Biochemist: The target is shikimate kinase from Paenibacillus: MGTGKSTVGARLAEQLKLRFRDLDEEIASRMGRPIPDIFAERGEAYFRDQEGRILSLLLGEEISQIIATGGGAVLKEENRKRMKEQATVIHLTAEEATIVKRVRQDRSRPLLQGDVEERVRHLMTERRGLYDFAHLCVPTDSESVEQLCTRILSYIERN

The starting minibinder is: SALRYAIRDEGRSFEEALEEYRESDDPIRGAYYLLYELVGATEEERAELWRLIEEARAEPDPEARERLLDEIFDLLLEYFAEGYSGLFLVIRRQ

In silico complex, binder last:
């Protein structure tokens, strides 16, 4: 659970014979501290600055690789631009309906009793602009790791 | 980490994943980490959660601290439900 490694990303790197890196692991390693400690002691602005710097260093290396990152790296426009210009970016996402279903299953919380479907839809619509920079968006709800890898490989070969 | 990569959450709900952090031996540290993962929340929502986590960390009364942690984890679950961003694979070929 706490590793953060993408099974799809790692499998794809194996098939392509590329180095696989997880951005969170690289940040923790280079800063010598677990990310929760960095975040708690220095705050979000500091962490996002280091995240961007380390992402830029990884993208500047003269090697072929796959870097897995979460949504934090895409919050800054500079990071989105750098990733799109220097790499092929695949967004692996859950379907809106899956998110709504999981939220509605938690009936013990008064805050989750409202119009959850409308709130989830509204938020996903507002966030679409942050994710549209990706070259390919792959919903993952109904496909195996192997099916997802095959789909991504097909895309890479055509582009 | 499980919440950040929800596509790998094999049979676990968002609530179950958050509960693992809530029941950990350091839920304050877990809350800070989850705030880092909460990319769907606005800057204002993250700042509000930051202040609550700081309040819980500073709270000397164990029962009051537990109630603050319950509130924090309720809000974390709500904000994740609204804004999960998924995972990005950044593929660089020379």
């Amino acid at each position: 659970m706490g590793t953060g490694k993408s099974t799809v990303g790692a499998r794809l790197a194996e098939q392509l014979k590329l180095r696989f890196r997880d951005l969170d692991e690289e940040i923790a390693s280079r800063m010598g501290r677990p990310i929760p400690d960095i975040f708690a002691e220095r705050g979000e602005a500091y962490f996002r600055d280091q995240e961007g710097r380390i992402l830029s260093l990884l993208l500047g290396e003269e090697i072929s690789q796959i870097i897995a990152t979460g949504g934090g790296a895409v919050l800054k426009e500079e990071n989105r631009k750098r990733m799109k210009e220097q790499a092929t970016v695949i967004h692996l996402t859950a379907e809106e309906a899956t998110i709504v279903k999981r939220v509605r299953q938690d009936r013990s919380r008064p805050l989750l009793q409202g119009d959850v479907e409308e709130r989830v839809r509204h938020l996903m619509t507002e966030r679409r602009g942050l994710y549209d920079f990706a070259h390919l968006c792959v919903p993952t709800d109904s496909e195996s790791v192997e099916q997802l890898c095959t789909r991504i490989l097909s895309y890479i070969e055509r582009n | 980490s499980a919440l950040r990569y929800a596509i790998r959450d094999e049979g676990r709900s968002f609530e179950e994943a958050l509960e693992e952090y809530r029941e950990s031996d350091d839920p304050i540290r877990g809350a800070y980490y989850l705030l880092y993962e909460l990319v769907g929340a606005t800057e204002e929502e993250r700042a509000e959660l930051w202040r609550l986590i700081e309040e819980a960390r500073a709270e000397p009364d164990p029962e009051a601290r537990e109630r603050l942690l319950d509130e924090i984890f309720d809000l974390l679950l709500e904000y994740f439900a609204e804004g999960y961003s998924g995972l990005f694979l950044v593929i660089r070929r020379q």

Every structure and outcome we discuss is predicted, with no binding measurements behind it.

The first round is Arg93→Met, at a binder loop residue resting on target Ile156. Would this variant outcompete the parent sequence?

Structural biologist: Plausibly not; the predictions look evenly matched. Methionine touches target Leu18 instead, perhaps an even trade. The parent sequence stays, as it does unless a variant improves on it.

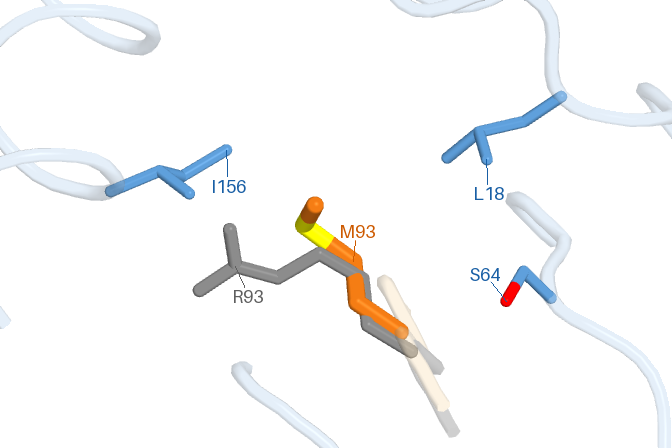
Arg93→Met near target Leu18 and Ile156, with the old side chain gray, the new one orange and target residues blue. Here and below, any dashes link polar atoms that lie close in one sampled model; only those that persist from model to model count as bonds in the text.

Biochemist: Binder Gln94 touches target Glu62 and Ile63, hydrogen-bonding to the latter's backbone. What's the verdict on Gln94→Met?

Structural biologist: Indifferent: no real change is predicted. The packing survives without that bond, suggesting it contributes little.

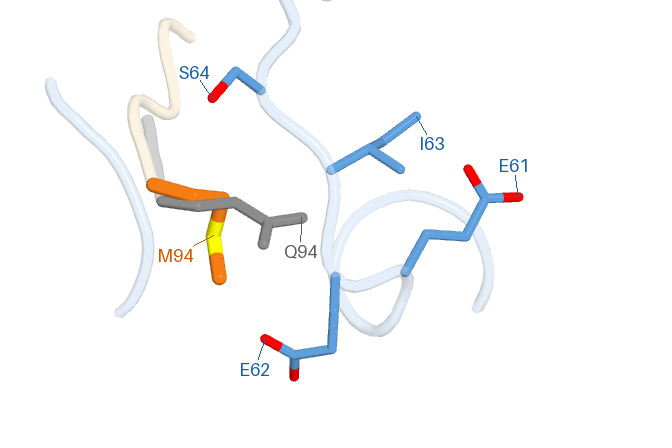
Gln94→Met beside target Glu62, Ile63 and Ser64.

Biochemist: Binder Glu20, in helix 2, has no steady target contact. Should Glu20→Leu count as a gain-of-binding mutation?

Structural biologist: No, it is predicted to be neutral. Leucine finds no lasting partner either.

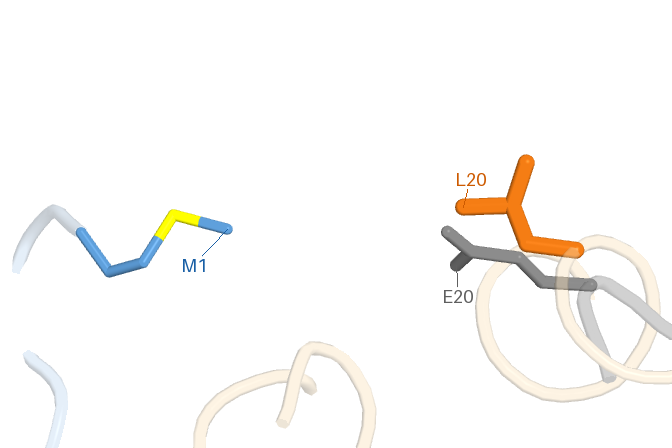
Glu20→Leu near target Met1.

Biochemist: In helix 3, binder Arg29 touches target Pro34 and forms a salt bridge with Asp37. Will Arg29→His engage the target more strongly?

Structural biologist: No, about as strongly in the model. Histidine meets target Pro36 and hydrogen-bonds to Asp37, apparently an adequate substitute.

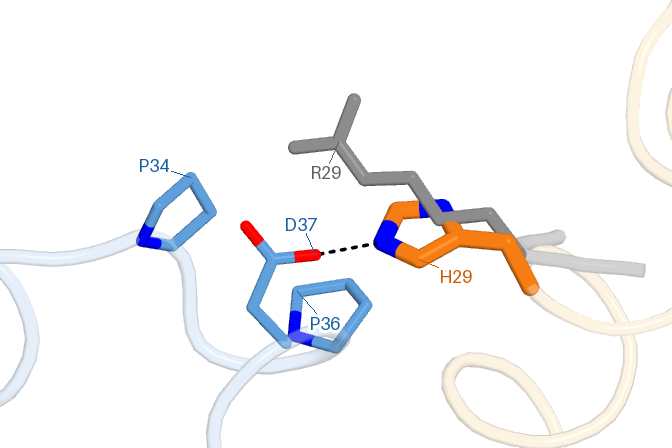
Arg29→His beside target Pro34, Pro36 and Asp37.

Biochemist: Next come Arg4→Lys, Thr42→Met and Ile91→Val together. Binder Arg4 pairs with target Asp24, Thr42 grazes target Arg127, and strand residue Ile91 contacts target Ile66, Thr88 and Ile156. Would this variant beat the parent sequence?

Structural biologist: No, it is predicted to lose. Lys4 has no steady partner, Met42 only brushes the target, and the pose shifts, pairing Val91 with target Gln65. The strand seems to slip out of register, though no single mutation can be blamed.

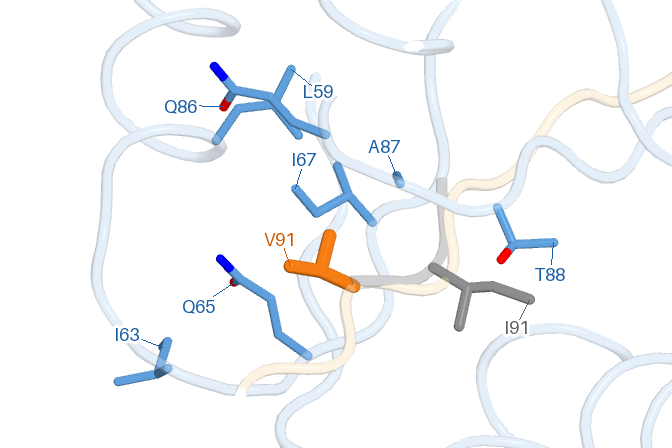
Ile91→Val with target Gln65, Ile67 and Thr88.

Biochemist: Binder Arg46, in helix 4, forms a salt bridge with target Glu44. What's the verdict on Arg46→Phe?

Structural biologist: Unfavorable: weaker predicted binding. Phenylalanine cannot pair charges, which may explain it, but the pose is too uncertain to assign new contacts.

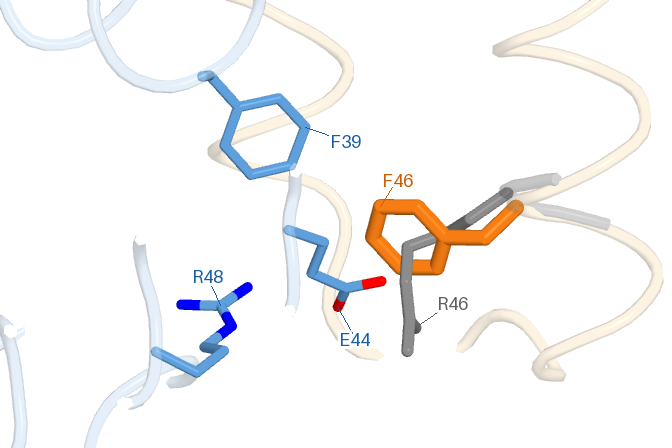
Arg46→Phe near target Phe39, Glu44 and Arg48.

Biochemist: Binder Leu77, in helix 5, skims target Asp106 and Arg109. Does Leu77→Ala gain binding?

Structural biologist: No, computed binding is about level. Alanine still grazes target Arg109, while binder Asp74 loses its salt bridge there, so that bridge looks dispensable.

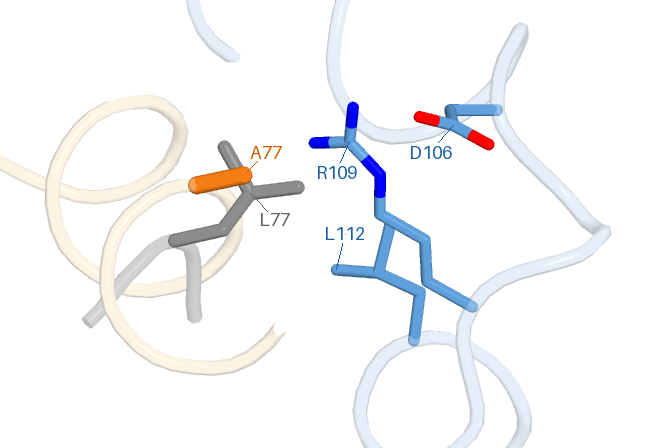
Leu77→Ala near target Asp106 and Arg109.

Biochemist: Back to binder Gln94, against target Glu62 and Ile63. Will Gln94→Ala strengthen the hold?

Structural biologist: No, the expected hold is similar. Alanine keeps those contacts and a backbone hydrogen bond to target Ser64, so a long side chain seems unnecessary.

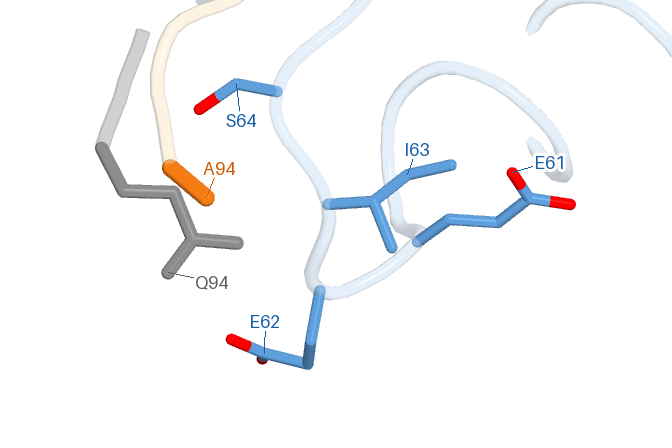
Gln94→Ala beside target Glu62, Ile63 and Ser64.

Biochemist: Binder Tyr36, in helix 3, hydrogen-bonds to target Asp24 and lies against Ile35, Phe39, Phe47 and Arg48. Would Tyr36→Met outcompete the parent sequence?

Structural biologist: Plausibly not; they are modelled as near equals. Methionine loses the bond to target Asp24 but still covers Ile35, Phe39 and Phe47, which may suffice.

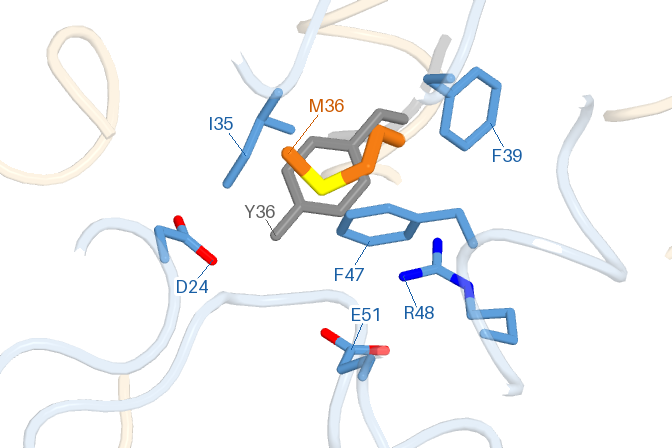
Tyr36→Met among target Asp24, Ile35, Phe39 and Phe47.

Biochemist: What's the verdict on Ser1→Ala, Glu37→Ile and Arg93→Leu together? Binder Ser1 has no steady partner, Glu37 sits near the like-charged target Asp24, and Arg93 touches target Ile156.

Structural biologist: Indifferent, by prediction. Ala1 stays free, Ile37 grazes target Gly72, and Leu93 meets target Leu18. Removing the apparent repulsion brings no net benefit in this combination.

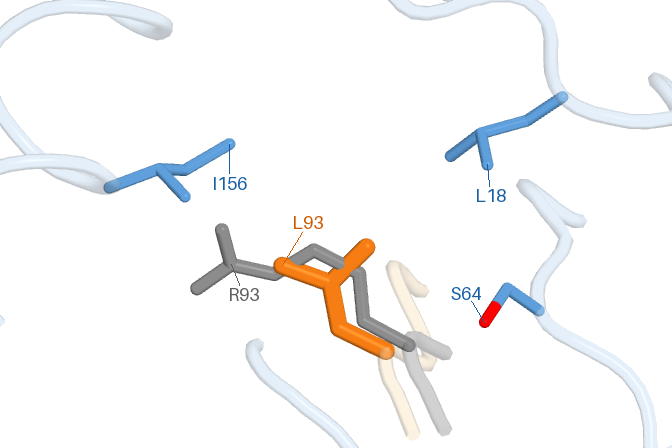
Arg93→Leu near target Leu18 and Ile156.

Biochemist: Binder strand residue Leu87 lies against target Leu92, their backbones hydrogen-bonded. Is Leu87→Tyr a gain-of-binding mutation?

Structural biologist: Yes, it gains predicted binding and enters the parent sequence. Tyrosine keeps those interactions, while binder Tyr5 gains packing against target Thr7 and Asp22, and binder Asp9 against target Thr7. The benefit may come indirectly, through better seating of helix 1.

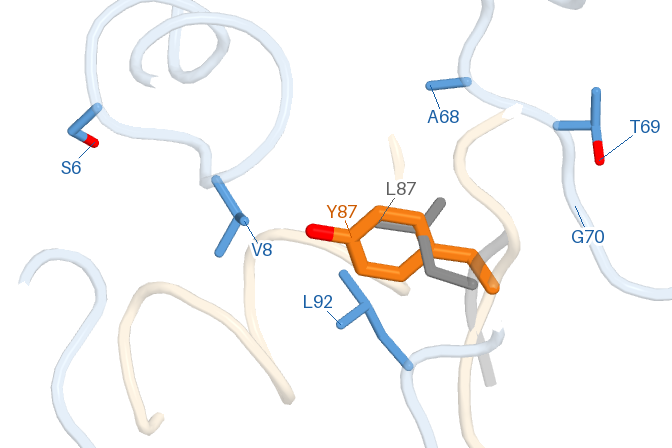
Leu87→Tyr near target Ser6, Val8 and Leu92.

Biochemist: Binder Arg4 contacts target Asp24 and Gly70, Phe14 brushes target Arg102, and Tyr84 has no steady contact. Will Arg4→Asp, Phe14→Tyr and Tyr84→Gly together engage more strongly?

Structural biologist: No, about as strongly in the prediction. Asp4 and Tyr14 lack stable partners, and Gly84 skims target Tyr131. A new hydrogen bond from binder Asp9 to target Thr7 may help offset the lost salt bridge.

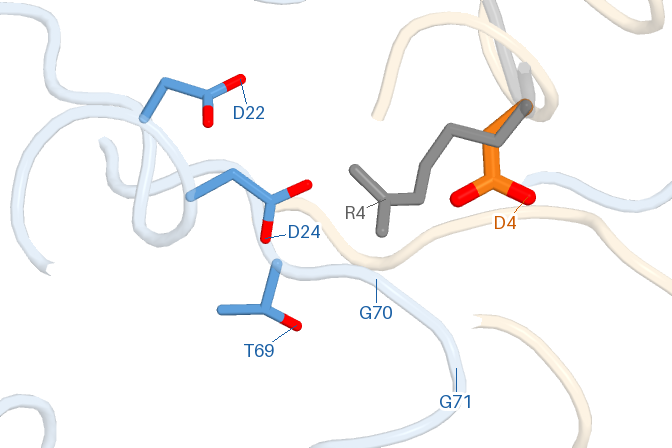
Arg4→Asp near target Asp22, Asp24 and Gly70.

Biochemist: Binder Arg92 ends the strand, hydrogen-bonding to the backbones of target Leu59, Glu61 and Gln65. Would Arg92→Lys outcompete the parent sequence?

Structural biologist: Yes, the model suggests it would, so it carries forward. Lysine keeps those bonds and adds packing against target Leu59. The shorter cation may fit better among the backbone carbonyls, although helix 1 contacts also rearrange.

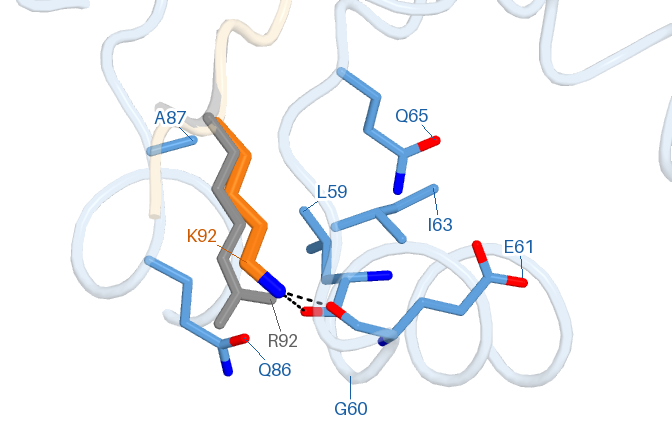
Arg92→Lys beside target Leu59, Glu61 and Gln65.

Biochemist: In helix 1, binder Asp9 touches target Thr7 and hydrogen-bonds to its backbone. What's the verdict on Asp9→Gln?

Structural biologist: Unfavorable: far weaker predicted binding. Glutamine finds no steady contact, and binder Arg4 and Tyr5 lose packing too. A short carboxylate probably suits the backbone amides here, anchoring the helix as a longer, neutral group cannot.

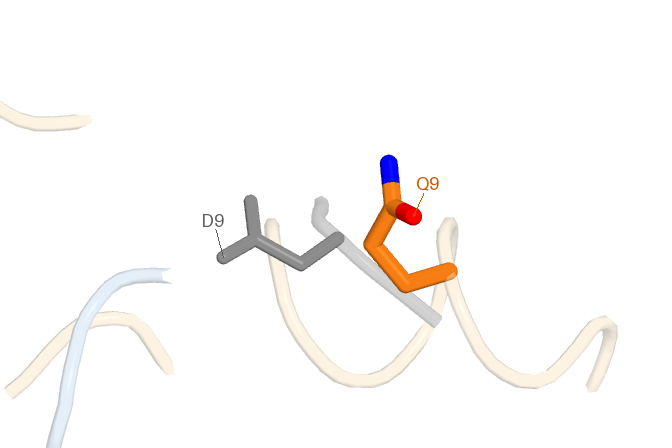
Asp9→Gln, with the old binder superimposed on the new pose.

Biochemist: This round combines Arg8→Tyr, Tyr36→Ser and Phe88→Asp. Binder Arg8 touches target Leu92 and bonds to the backbones of Thr93, Val138 and Thr140. Binder Tyr36 contacts target Asp24 and the Phe39 patch, while binder Phe88 lies against target Val74, His91, Tyr131 and Phe133. Is this a gain-of-binding variant?

Structural biologist: Yes, it gains in the model and becomes the parent sequence. Tyr8 rests on target Thr93 and Ala94, and Ser36 retains target Phe39 and Phe47. Asp88 keeps the backbone pairing with target Thr69 and hydrogen-bonds to target His91. That polar partnership may help, but the mutations' individual effects cannot be separated.

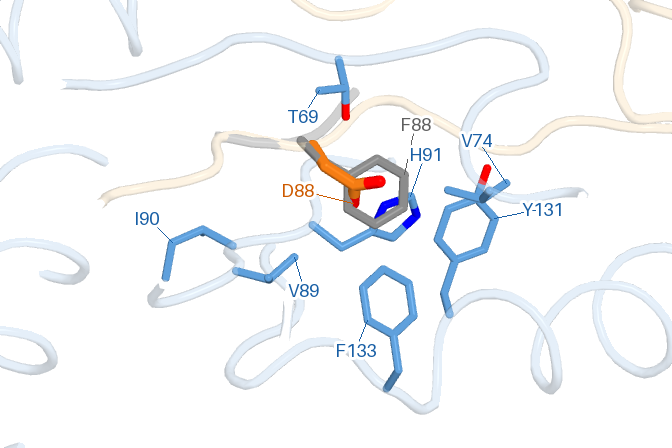
Phe88→Asp among target Thr69, His91 and Tyr131.

Biochemist: Binder Phe80, in helix 5, makes no lasting target contact. Will Phe80→His strengthen engagement?

Structural biologist: No, predicted engagement is far weaker. Histidine has no partner either, yet binder Arg4 loses its salt bridges to target Asp22 and Asp24. Local contacts don't explain this; perhaps phenylalanine supports the binder's own fold.

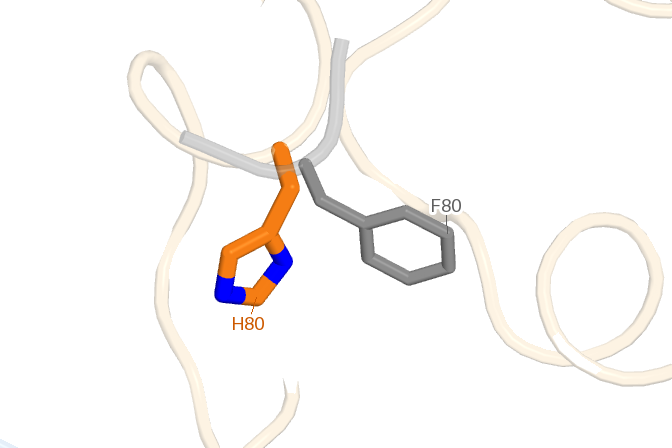
Phe80→His, with no target residue close enough to draw.

Biochemist: Binder strand residue Leu89 nestles among target Val8, Gly9, Ile66, Ala68 and Leu92. Would Leu89→Phe beat the parent sequence?

Structural biologist: No, it is expected to lose. The ring reaches target Leu12 and Ile90 but leaves Ala68, and binder Arg4 loses its bridge to target Asp24. The extra bulk may disturb how the binder sits.

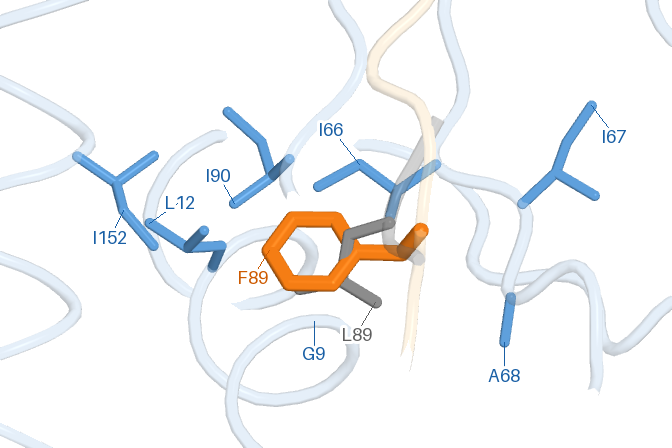
Leu89→Phe among target Gly9, Leu12, Ile66 and Ala68.

Biochemist: Binder Glu10, in helix 1, only brushes target Gly2 and Thr3. What's the verdict on Glu10→Asp?

Structural biologist: Indifferent: no real computed change. Aspartate hydrogen-bonds to the backbone of target Gly2, but both binder termini lose some packing, possibly cancelling the benefit.

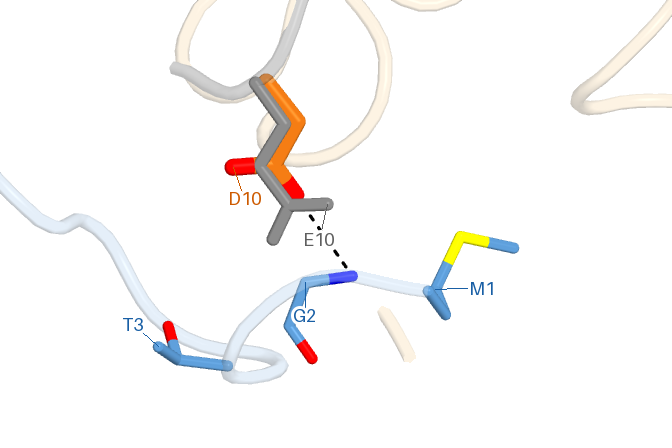
Glu10→Asp beside target Met1, Gly2 and Thr3.

Biochemist: Which design comes out best overall?

Structural biologist: The one carrying Leu87→Tyr, Arg92→Lys, Arg8→Tyr, Tyr36→Ser and Phe88→Asp. It is predicted to be far better than the start, with a confidently modelled interface: SALRYAIYDEGRSFEEALEEYRESDDPIRGAYYLLSELVGATEEERAELWRLIEEARAEPDPEARERLLDEIFDLLLEYFAEGYSGYDLVIKRQ

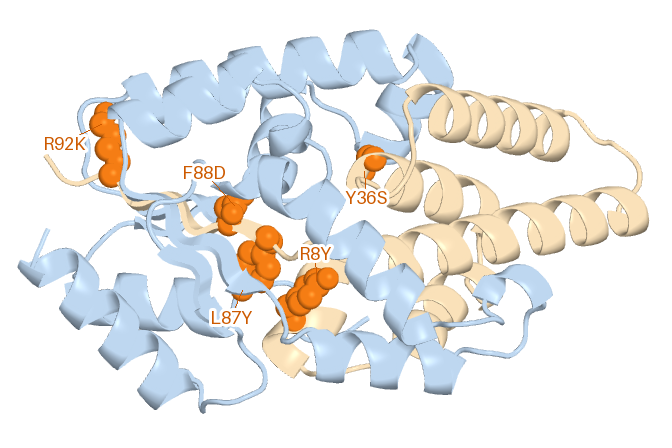
The final complex, with the target pale blue, the binder pale orange and side chains differing from the start as orange spheres.

Biochemist: So what does this target want from a binder?

Structural biologist: The predictions favor a binder strand, residues 87 to 92, paired with the target's backbone. They prefer tyrosine at 87, which hydrogen-bonds to target Ser6 in the final complex, leucine over phenylalanine at 89, and lysine at 92. Binder Tyr8, Ser36 and Asp88 are supported only as a set.

They also favor a short, acidic Asp9 against the backbone of target Thr7 and Val8, and a positive Arg46 opposite target Glu44. Binder helix 3 covers the hydrophobic patch around target Phe39 without needing an aromatic residue at 36. Binder positions 20, 29, 77, 93 and 94 tolerate the mutations tried, without improving.

The predictions argue against glutamine at binder position 9, phenylalanine at 46, and combinations that shift the strand's register. They also favor keeping hydrophobic Phe80, even though it makes no steady contact with the target.